# Reading a nanobody interface on an HPt domain protein

The target is an HPt domain-containing protein from Desulfovibrio subterraneus, possibly one domain of it: MNRPPVLNIHPVLLRLGDDKELFALLLDAFRMDAPKKLRRISGHMADNNYNNARIEAHALKGAAATVGAERIVLLAGELEDLMQQLAALSPSDMTDAITGSLATSAMLQQLASELEDLYEAIDKLHLIPSDPEPD

The starting binder is a 120-residue nanobody: QVQLQESGGGLVQAGGSLRLSCAASGRTFGVKVMAWFRQTPGKEREFVAAIELSEGLTLYADSVKGRLTISRGNAKNTVSLQMNVLKPDDTAVYYCAAYAYPRGEPLKYWGQGTQVTVSS

Predicted starting complex, target first:
């Protein structure tokens, strides 16, 4: 399976009218917000609040799509789908819930790793040119 | 559909060791977790251990913690269960399960089981 890019810049800039300053602001906002969303998902999972975890995963998916973080879009979507399935389980399916929680933990680790890769990609991005030195 | 094939069962004396293997084949692209369960006659299947295939995260039943170890095998979608310091109470049919988390039905798949017998 071919993987999407860590950060797909061109479609986002096209949608933003090539406004690189706005894109840089959106990337900064995402960088600050995404770890908070991951912590909230982890907290909801610790409390077996699958529906609230699903809502946060959906929000992370939307935020990632806005900035072109396509690997995170895919992983957050998979997490959202799993949370929906876990929220639908009856109490008699406890072994299914336990194994689902294990799959969830792995997805959260993958998301954390992909966020690190995204931050490296953002750090290498030059959206606003540096001014040349006077003299 | 996913097919599961267990192997490695047999007879062993108390205190001995055994290694079970399970391989998943067929439409395995959605399999995320593989697990071992066991069953004695007249009882419900009991959870033994599970492993998540991408990151290798594991979970164990309290009754087997420290004696049994689940790990990913050499081939894709293969897991093993290393069983040490075996007790007569470990005697059971051991079943492999694979969890795909629905792209379709069913949620999980079972192997045919392999007998483990621990003699006194």
């Amino acid at each position: 399976m071919n993987r999407p890019p860590v950060l797909n810049i061109h479609p986002v800039l096209l949608r933003l009218g090539d406004d690189k300053e706005l894109f840089a602001l959106l990337l900064d906002a995402f960088r600050m917000d995404a770890p908070k969303k991951l912590r909230r998902i982890s907290g909801h999972m610790a409390d077996n609040n699958y529906n609230n975890a699903r809502i946060e995963a959906h929000a992370l998916k939307g935020a990632a799509a806005t900035v072109g973080a396509e690997r995170i879009v895919l992983l957050a979507g998979e997490l959202e789908d799993l949370m929906q399935q876990l929220a639908a389980l009856s109490p008699s399916d406890m072994t299914d819930a336990i194994t689902g929680s294990l799959a969830t933990s792995a997805m959260l680790q993958q998301l954390a790793s992909e966020l690190e890769d995204l931050y490296e990609a953002i750090d290498k991005l030059h959206l606003i040119p540096s001014d040349p030195e006077p003299d | 559909q996913v097919q599961l094939q267990e192997s490695g069962g047999g007879l062993v004396q108390a205190g001995g060791s055994l290694r079970l293997s399970c391989a998943a084949s067929g439409r395995t692209f959605g399999v995320k977790v593989m697990a071992w369960f066991r069953q004695t006659p007249g009882k419900e299947r009991e959870f033994v251990a599970a492993i998540e295939l991408s990151e290798g995260l594991t979970l164990y039943a309290d009754s087997v913690k420290g004696r049994l170890t689940i790990s990913r095998g050499n081939a894709k979608n293969t897991v093993s269960l290393q069983m040490n310091v075996l007790k007569p109470d470990d005697t059971a049919v051991y079943y492999c399960a694979a969890y795909a988390y629905p792209r379709g039905e069913p949620l999980k798949y079972w192997g045919q089981g392999t007998q483990v017998t621990v003699s006194s």

The site is mostly helical, running from target Asp81 to Gln110, with Leu89 in a loop. The binder's CDR2 lies against the stretch from Ile98 to Gln110, while its CDR3 meets Leu82, Asp96, Thr99, Gly100 and Ala103. Numbering is sequential along each chain and follows no antibody scheme.

Every structure and binding effect here is computed, and none is measured. Each mutant is built on the running best and compared with it, beginning with the starting binder.

## I51F + E52V + E55R

What happens when three CDR2 residues change together?

Result: The mutant ranks far worse, and no reliable pose emerges. Originally, binder Ile51 grazes target Leu102, Glu52 rests on Leu102 and Ala106, and Glu55 contacts Ala106 and hydrogen-bonds to Gln110. Added bulk, lost acidic groups or both could disturb the loop, but no single substitution can be blamed.

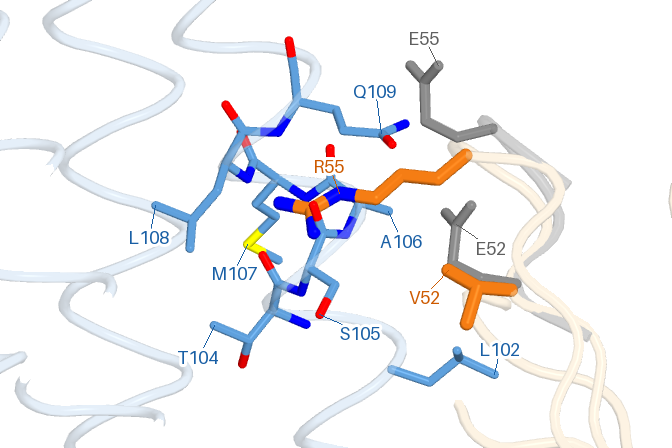
E55R and E52V, laid onto the starting pose near target Leu102, Ala106 and Gln109, with old side chains gray, new ones orange and target residues blue. In every panel, a dashed line is a polar contact in that particular model; the text counts only contacts that most of the models share.

## E105R

Does reversing a charge in CDR3 matter?

Result: The substitution is predicted to be harmless but no improvement, and is not kept. Binder Glu105 has no lasting contact with the target. Arginine just brushes target Gln85, and binder Pro106 settles against that same residue. Position 105 seems too peripheral for its charge to count for much.

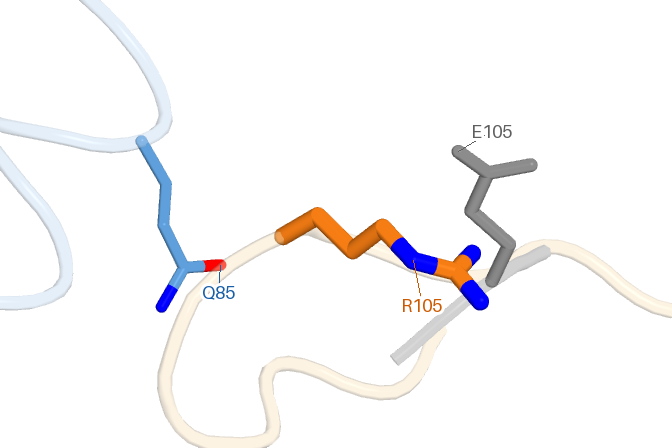
E105R near target Gln85, with the old binder laid onto the new pose.

## L57P

How does proline compare with leucine in CDR2?

Result: The modelled interaction gets weaker. Binder Leu57 spreads across target Leu102, Ser105, Ala106 and Gln109, whereas proline reaches only Leu102. Its compact ring covers less of the helix and may also constrain the loop's backbone.

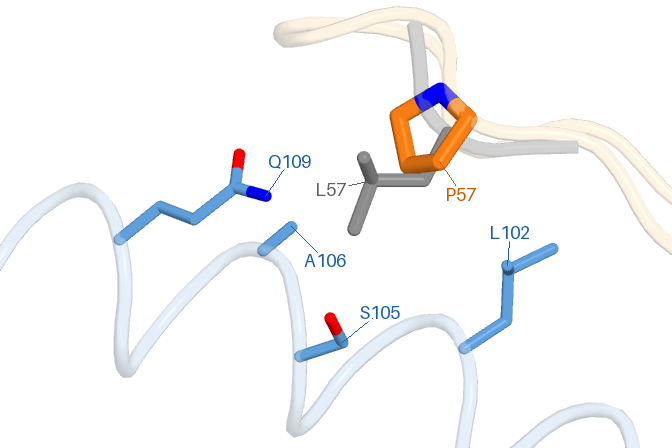
L57P with target Leu102, Ser105, Ala106 and Gln109.

## Y99F + E105K + K108N

What follows from removing a hydroxyl and rearranging the charges in CDR3?

Result: This mutant ranks better and becomes the running best, carrying all three substitutions forward. Binder Tyr99 lies against target Asp96 and Thr99, while Phe99 lies against Thr95 and Thr99. Asn108 replaces the lysine's salt bridge to target Asp96 with a hydrogen bond, and Lys105 only skims Gln85.

Elsewhere, binder Pro106 gains target Gln85 and Leu89, and binder Glu55 hydrogen-bonds to Gln109. Binder Leu57 and Leu59 lose packing on target Leu102 and Ile98, respectively. The credit cannot be divided, but the salt bridge appears dispensable in this combination.

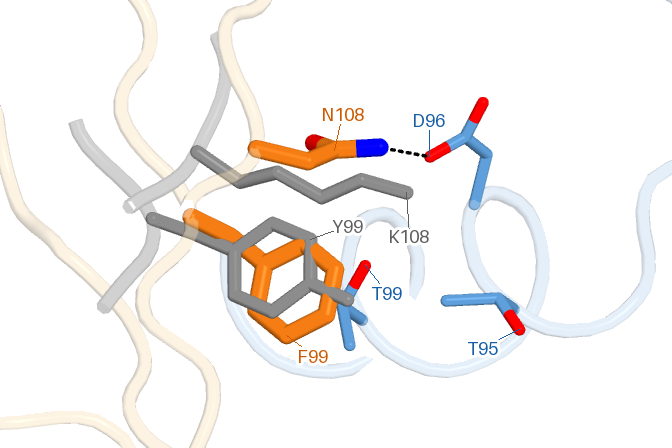
Y99F and K108N with target Thr95, Asp96 and Thr99.

## L57K

Can lysine make use of the polar groups near position 57?

Result: The substitution is expected to hurt badly. Lysine keeps the leucine's contacts with target Ser105 and Ala106, adds Gln109, and hydrogen-bonds to both Ser105 and Gln109. Meanwhile, binder Glu55 loses its bond to Gln109. The contacts alone do not explain so large a drop; perhaps the new bonds fail to repay the cost of drawing a charge out of water.

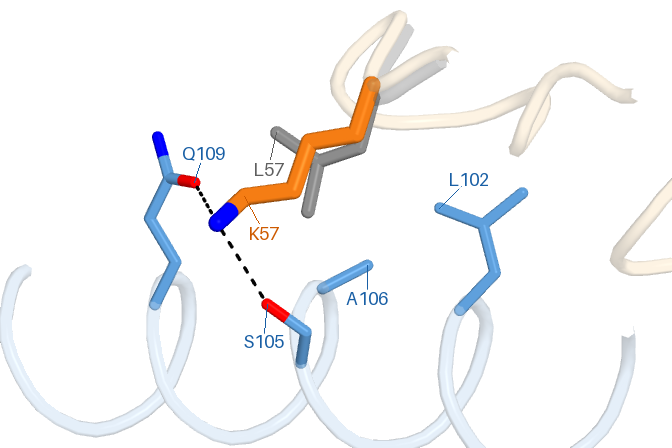
L57K with target Leu102, Ser105, Ala106 and Gln109.

## L59I + F99S + P102E

How does the binder respond to an isomer swap in CDR2 and two polar substitutions in CDR3?

Result: Together they are predicted to be harmful. Binder Ile59 sits more firmly on target Leu102 than leucine does. Ser99 hydrogen-bonds to target Thr99 but gives up the ring's contact with Thr95. The backbone bond from binder Pro102 to target Gln85 disappears with Glu102, although binder Gly104 forms one instead. Lost aromatic packing is a plausible cause, but it is not isolated here.

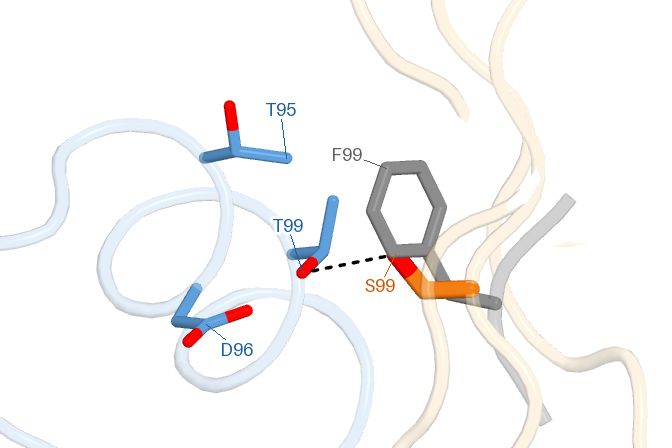
F99S with target Thr95, Asp96 and Thr99.

## Y101Q

Can glutamine stand in for tyrosine, since both form hydrogen bonds?

Result: The modelled interaction gets much weaker. Binder Tyr101 fits against target Leu82 and Ala103 and hydrogen-bonds to Thr99 and the backbone of Gly100. Glutamine retains Leu82 but bonds to the backbone of target Glu78 instead.

Binder Phe99 leaves target Thr95 for Leu82, Gly100 and Ala103, as though filling the vacancy, and binder Pro106 loses Gln85 and Leu89. This rearrangement suggests that the tyrosine ring holds CDR3 in place.

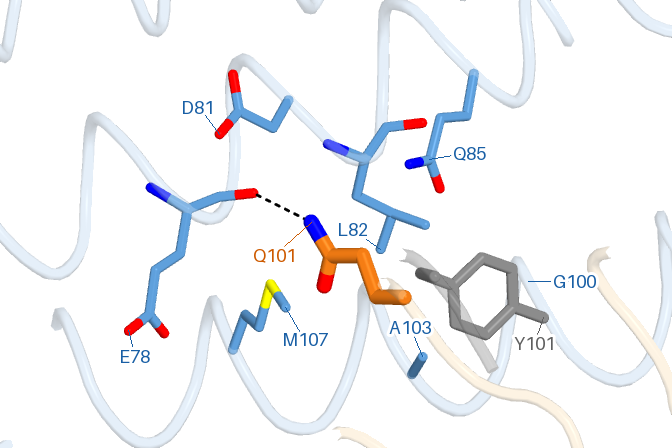
Y101Q with target Glu78, Leu82, Gly100 and Ala103.

## P106L

What does a longer nonpolar side chain do at position 106?

Result: P106L is expected to help, and it joins the running best. Leucine keeps the proline's contacts with target Gln85 and Leu89 and extends to Asp96. Binder Arg103 gains a salt bridge to target Asp81, Tyr101 closes on Gly100, and Leu59 on Leu102, though binder Pro102 loses its backbone bond to Gln85. Greater reach and a freer backbone may both improve the fit.

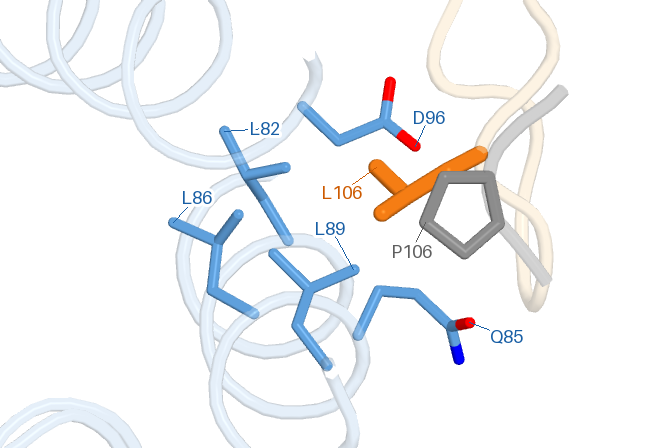
P106L with target Leu82, Gln85, Leu86, Leu89 and Asp96.

## A50V

What difference do two extra carbons make at the start of CDR2?

Result: The mutant ranks far worse and yields no dependable pose. Binder Ala50 makes only slight contact with target Leu102, so lost contacts hardly explain this. Valine's branched side chain may crowd the target or neighbouring binder residues.

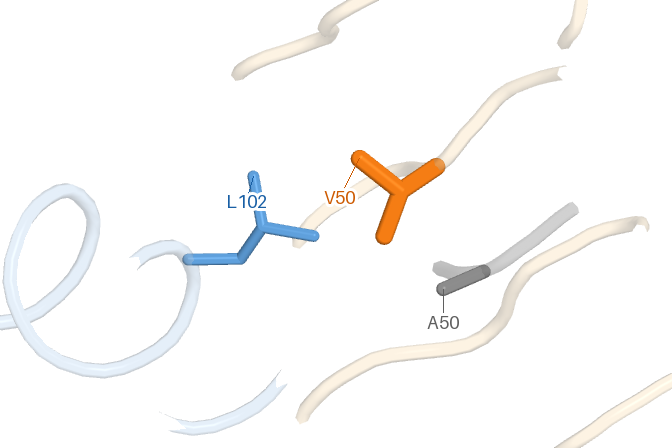
A50V beside target Leu102.

## L106F

How does an aromatic ring fare at position 106?

Result: The modelled interaction is essentially unchanged, and leucine stays. Binder Phe106 adds target Leu82 and Leu86 to the leucine's contacts with Gln85, Leu89 and Asp96. The patch seems to have room for a ring, yet touching more residues brings no predicted gain.

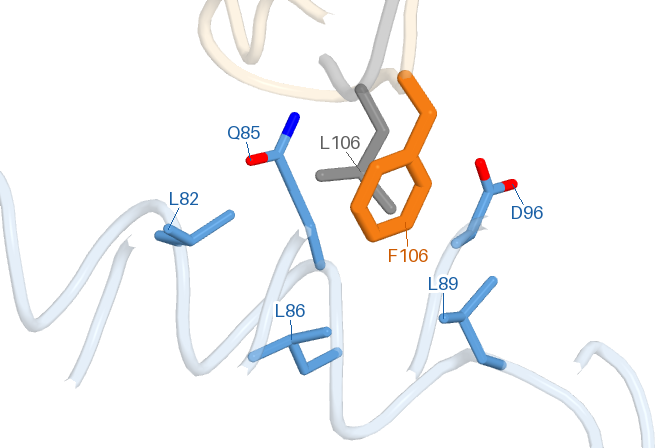
L106F with target Leu82, Gln85, Leu86, Leu89 and Asp96.

## T58M + Y101N + K105T

What comes of a methionine in CDR2 combined with two small polar residues in CDR3?

Result: The combination is predicted to be very harmful, leaving no credible pose. In the running best, binder Thr58 and Lys105 only graze target Leu102 and Gln85, respectively. Binder Tyr101 covers Leu82, Gly100 and Ala103 and bonds to the target backbone. Its loss is the likeliest cause, though this mutant cannot prove it.

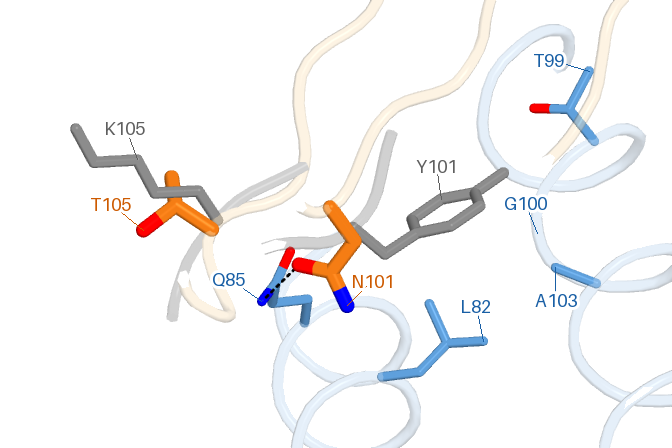
Y101N and K105T with target Leu82, Gln85, Thr99, Gly100 and Ala103.

## S54G

How much does one serine's hydrogen bond contribute?

Result: The mutant ranks about the same and is not carried forward. Binder Ser54 bonds to target Gln110, whereas glycine makes no stable contact. The salt bridge from binder Arg103 to target Asp81 also disappears. Both may be exposed enough for water to replace them at little cost.

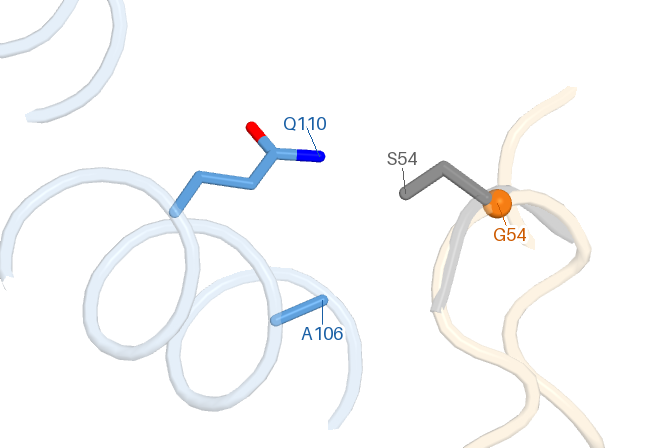
S54G with target Ala106 and Gln110.

## L106I

Does it matter where the side chain at position 106 branches?

Result: The modelled interaction gets stronger, and Ile106 enters the running best. Isoleucine keeps target Gln85 and Asp96 but trades Leu89 for Leu82. Binder Gly104 gains a backbone hydrogen bond to target Asp81 as the Arg103 salt bridge is lost. Phenylalanine also reaches Leu82 without benefit, so the advantage may lie in how branching close to the backbone shapes the loop.

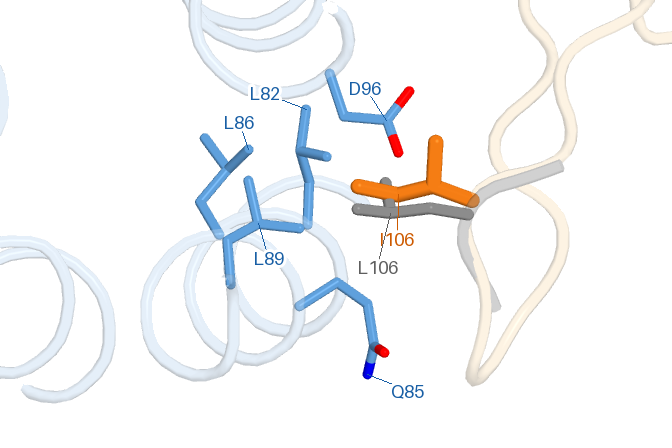
L106I with target Leu82, Gln85, Leu86, Leu89 and Asp96.

## E55F

What happens when a ring replaces an acid in CDR2?

Result: E55F is predicted to be neutral, so glutamate remains. Binder Glu55 rests on target Ala106 and Gln110 and hydrogen-bonds to Gln109. Phenylalanine lies against all three, but that bond is lost, as is the one from binder Ser54 to Gln110. Packing appears to offset the missing polar contacts.

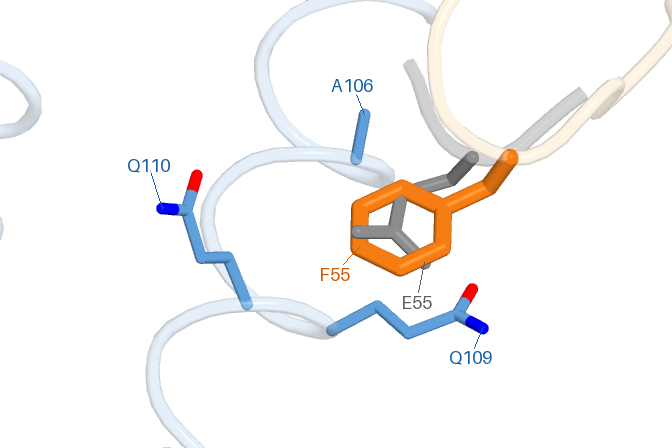
E55F with target Ala106, Gln109 and Gln110.

## L57S + Y101R + G104K

How does the interface take a serine in CDR2 and two positive charges in CDR3?

Result: The mutant ranks far worse, with no trustworthy pose. It replaces binder Leu57 on target Ser105, Ala106 and Gln109, binder Tyr101 on Leu82, Gly100 and Ala103, and binder Gly104, whose backbone bonds to Asp81. Nearby acids such as target Glu78 and Asp81 might seem to invite positive charge, but any attraction apparently fails to offset these combined changes.

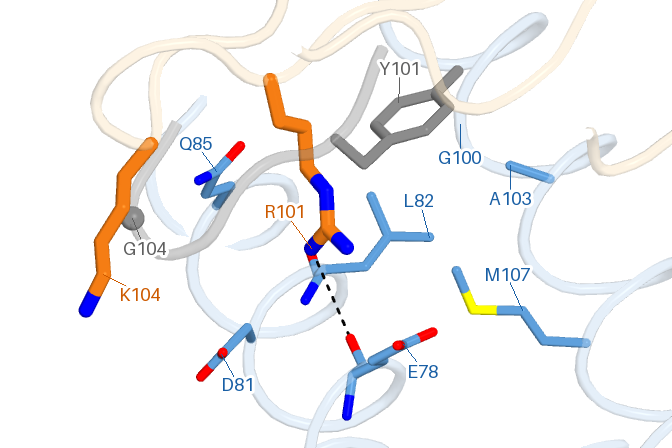
Y101R and G104K with target Glu78, Asp81, Leu82, Gly100 and Ala103.

## Y101N

What does asparagine do at position 101 on its own?

Result: It is expected to hurt severely, and the complex cannot be placed with confidence. Asparagine is probably too short and polar to cover target Leu82, Gly100 and Ala103 while reaching the Thr99 backbone, as binder Tyr101 does. This substitution alone could therefore account for the outcome of T58M + Y101N + K105T.

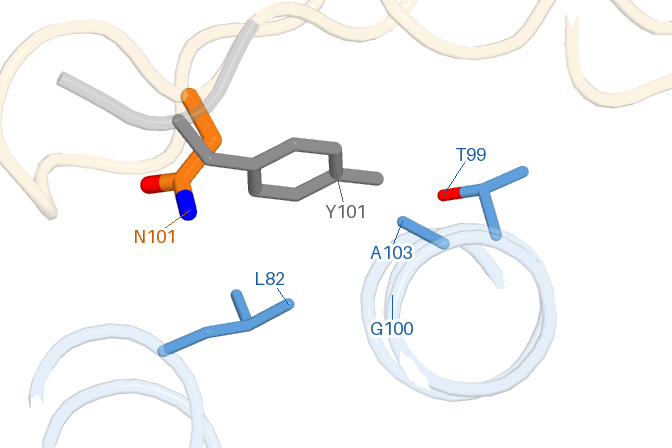
Y101N with target Leu82, Thr99, Gly100 and Ala103.

## L57S

And what does serine do alone at position 57?

Result: The mutant ranks worse. Binder Leu57 covers target Ser105, Ala106 and Gln109, but serine merely brushes Leu102 and Gln109, and binder Glu55 loses its bond to Gln109. Taken with proline and lysine, this suggests a need for an uncharged side chain with enough nonpolar reach.

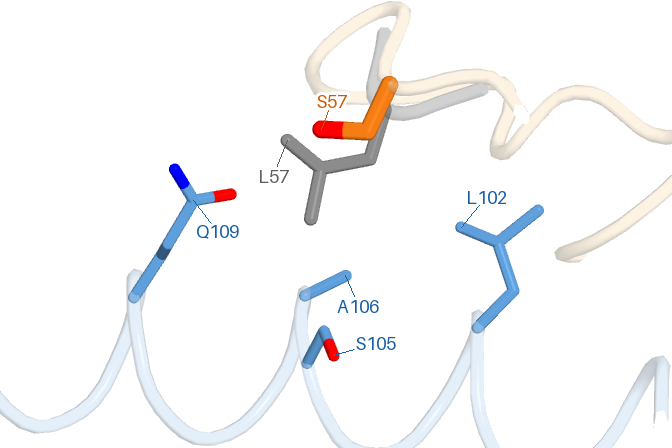
L57S with target Leu102, Ser105, Ala106 and Gln109.

## The best design overall

The best design carries Y99F + E105K + P106I + K108N, all in CDR3. It ranks far better than the start and has a confidently predicted interface.

Its sequence is: QVQLQESGGGLVQAGGSLRLSCAASGRTFGVKVMAWFRQTPGKEREFVAAIELSEGLTLYADSVKGRLTISRGNAKNTVSLQMNVLKPDDTAVYYCAAFAYPRGKILNYWGQGTQVTVSS

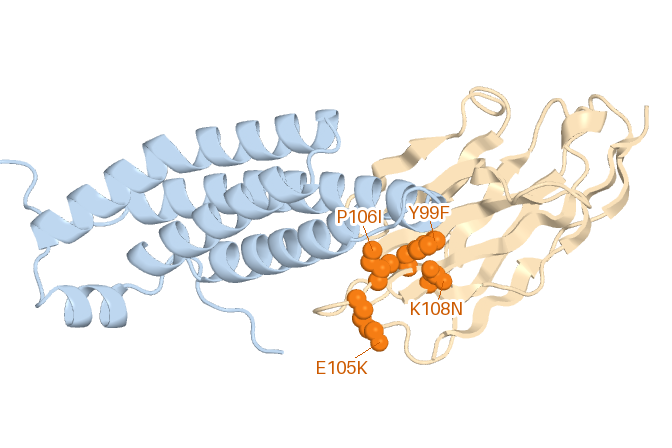
The whole final complex, with the target pale blue, the binder pale orange and side chains that differ from the start as orange spheres.

## What this target wants

The predictions favor two nonpolar anchors in the binder. Tyr101 supplies a ring over target Leu82, Gly100 and Ala103, together with a hydrogen bond to the Thr99 backbone. Leu57 covers the helix at target Ser105, Ala106 and Gln109. Every replacement tried at either position ranks worse.

Binder position 106 does best with a branched aliphatic side chain, especially isoleucine against target Leu82, Gln85 and Asp96. Phe99 on target Thr95 and Thr99 and Asn108 bonding to Asp96 are favored as part of a group with Lys105. Binder positions 54, 55 and 105 look more tolerant.

The predictions argue against enlarging binder Ala50, shortening or charging Leu57, and trading the Tyr101 ring for a polar side chain. On this target, close nonpolar fit appears to matter more than added hydrogen bonds or salt bridges.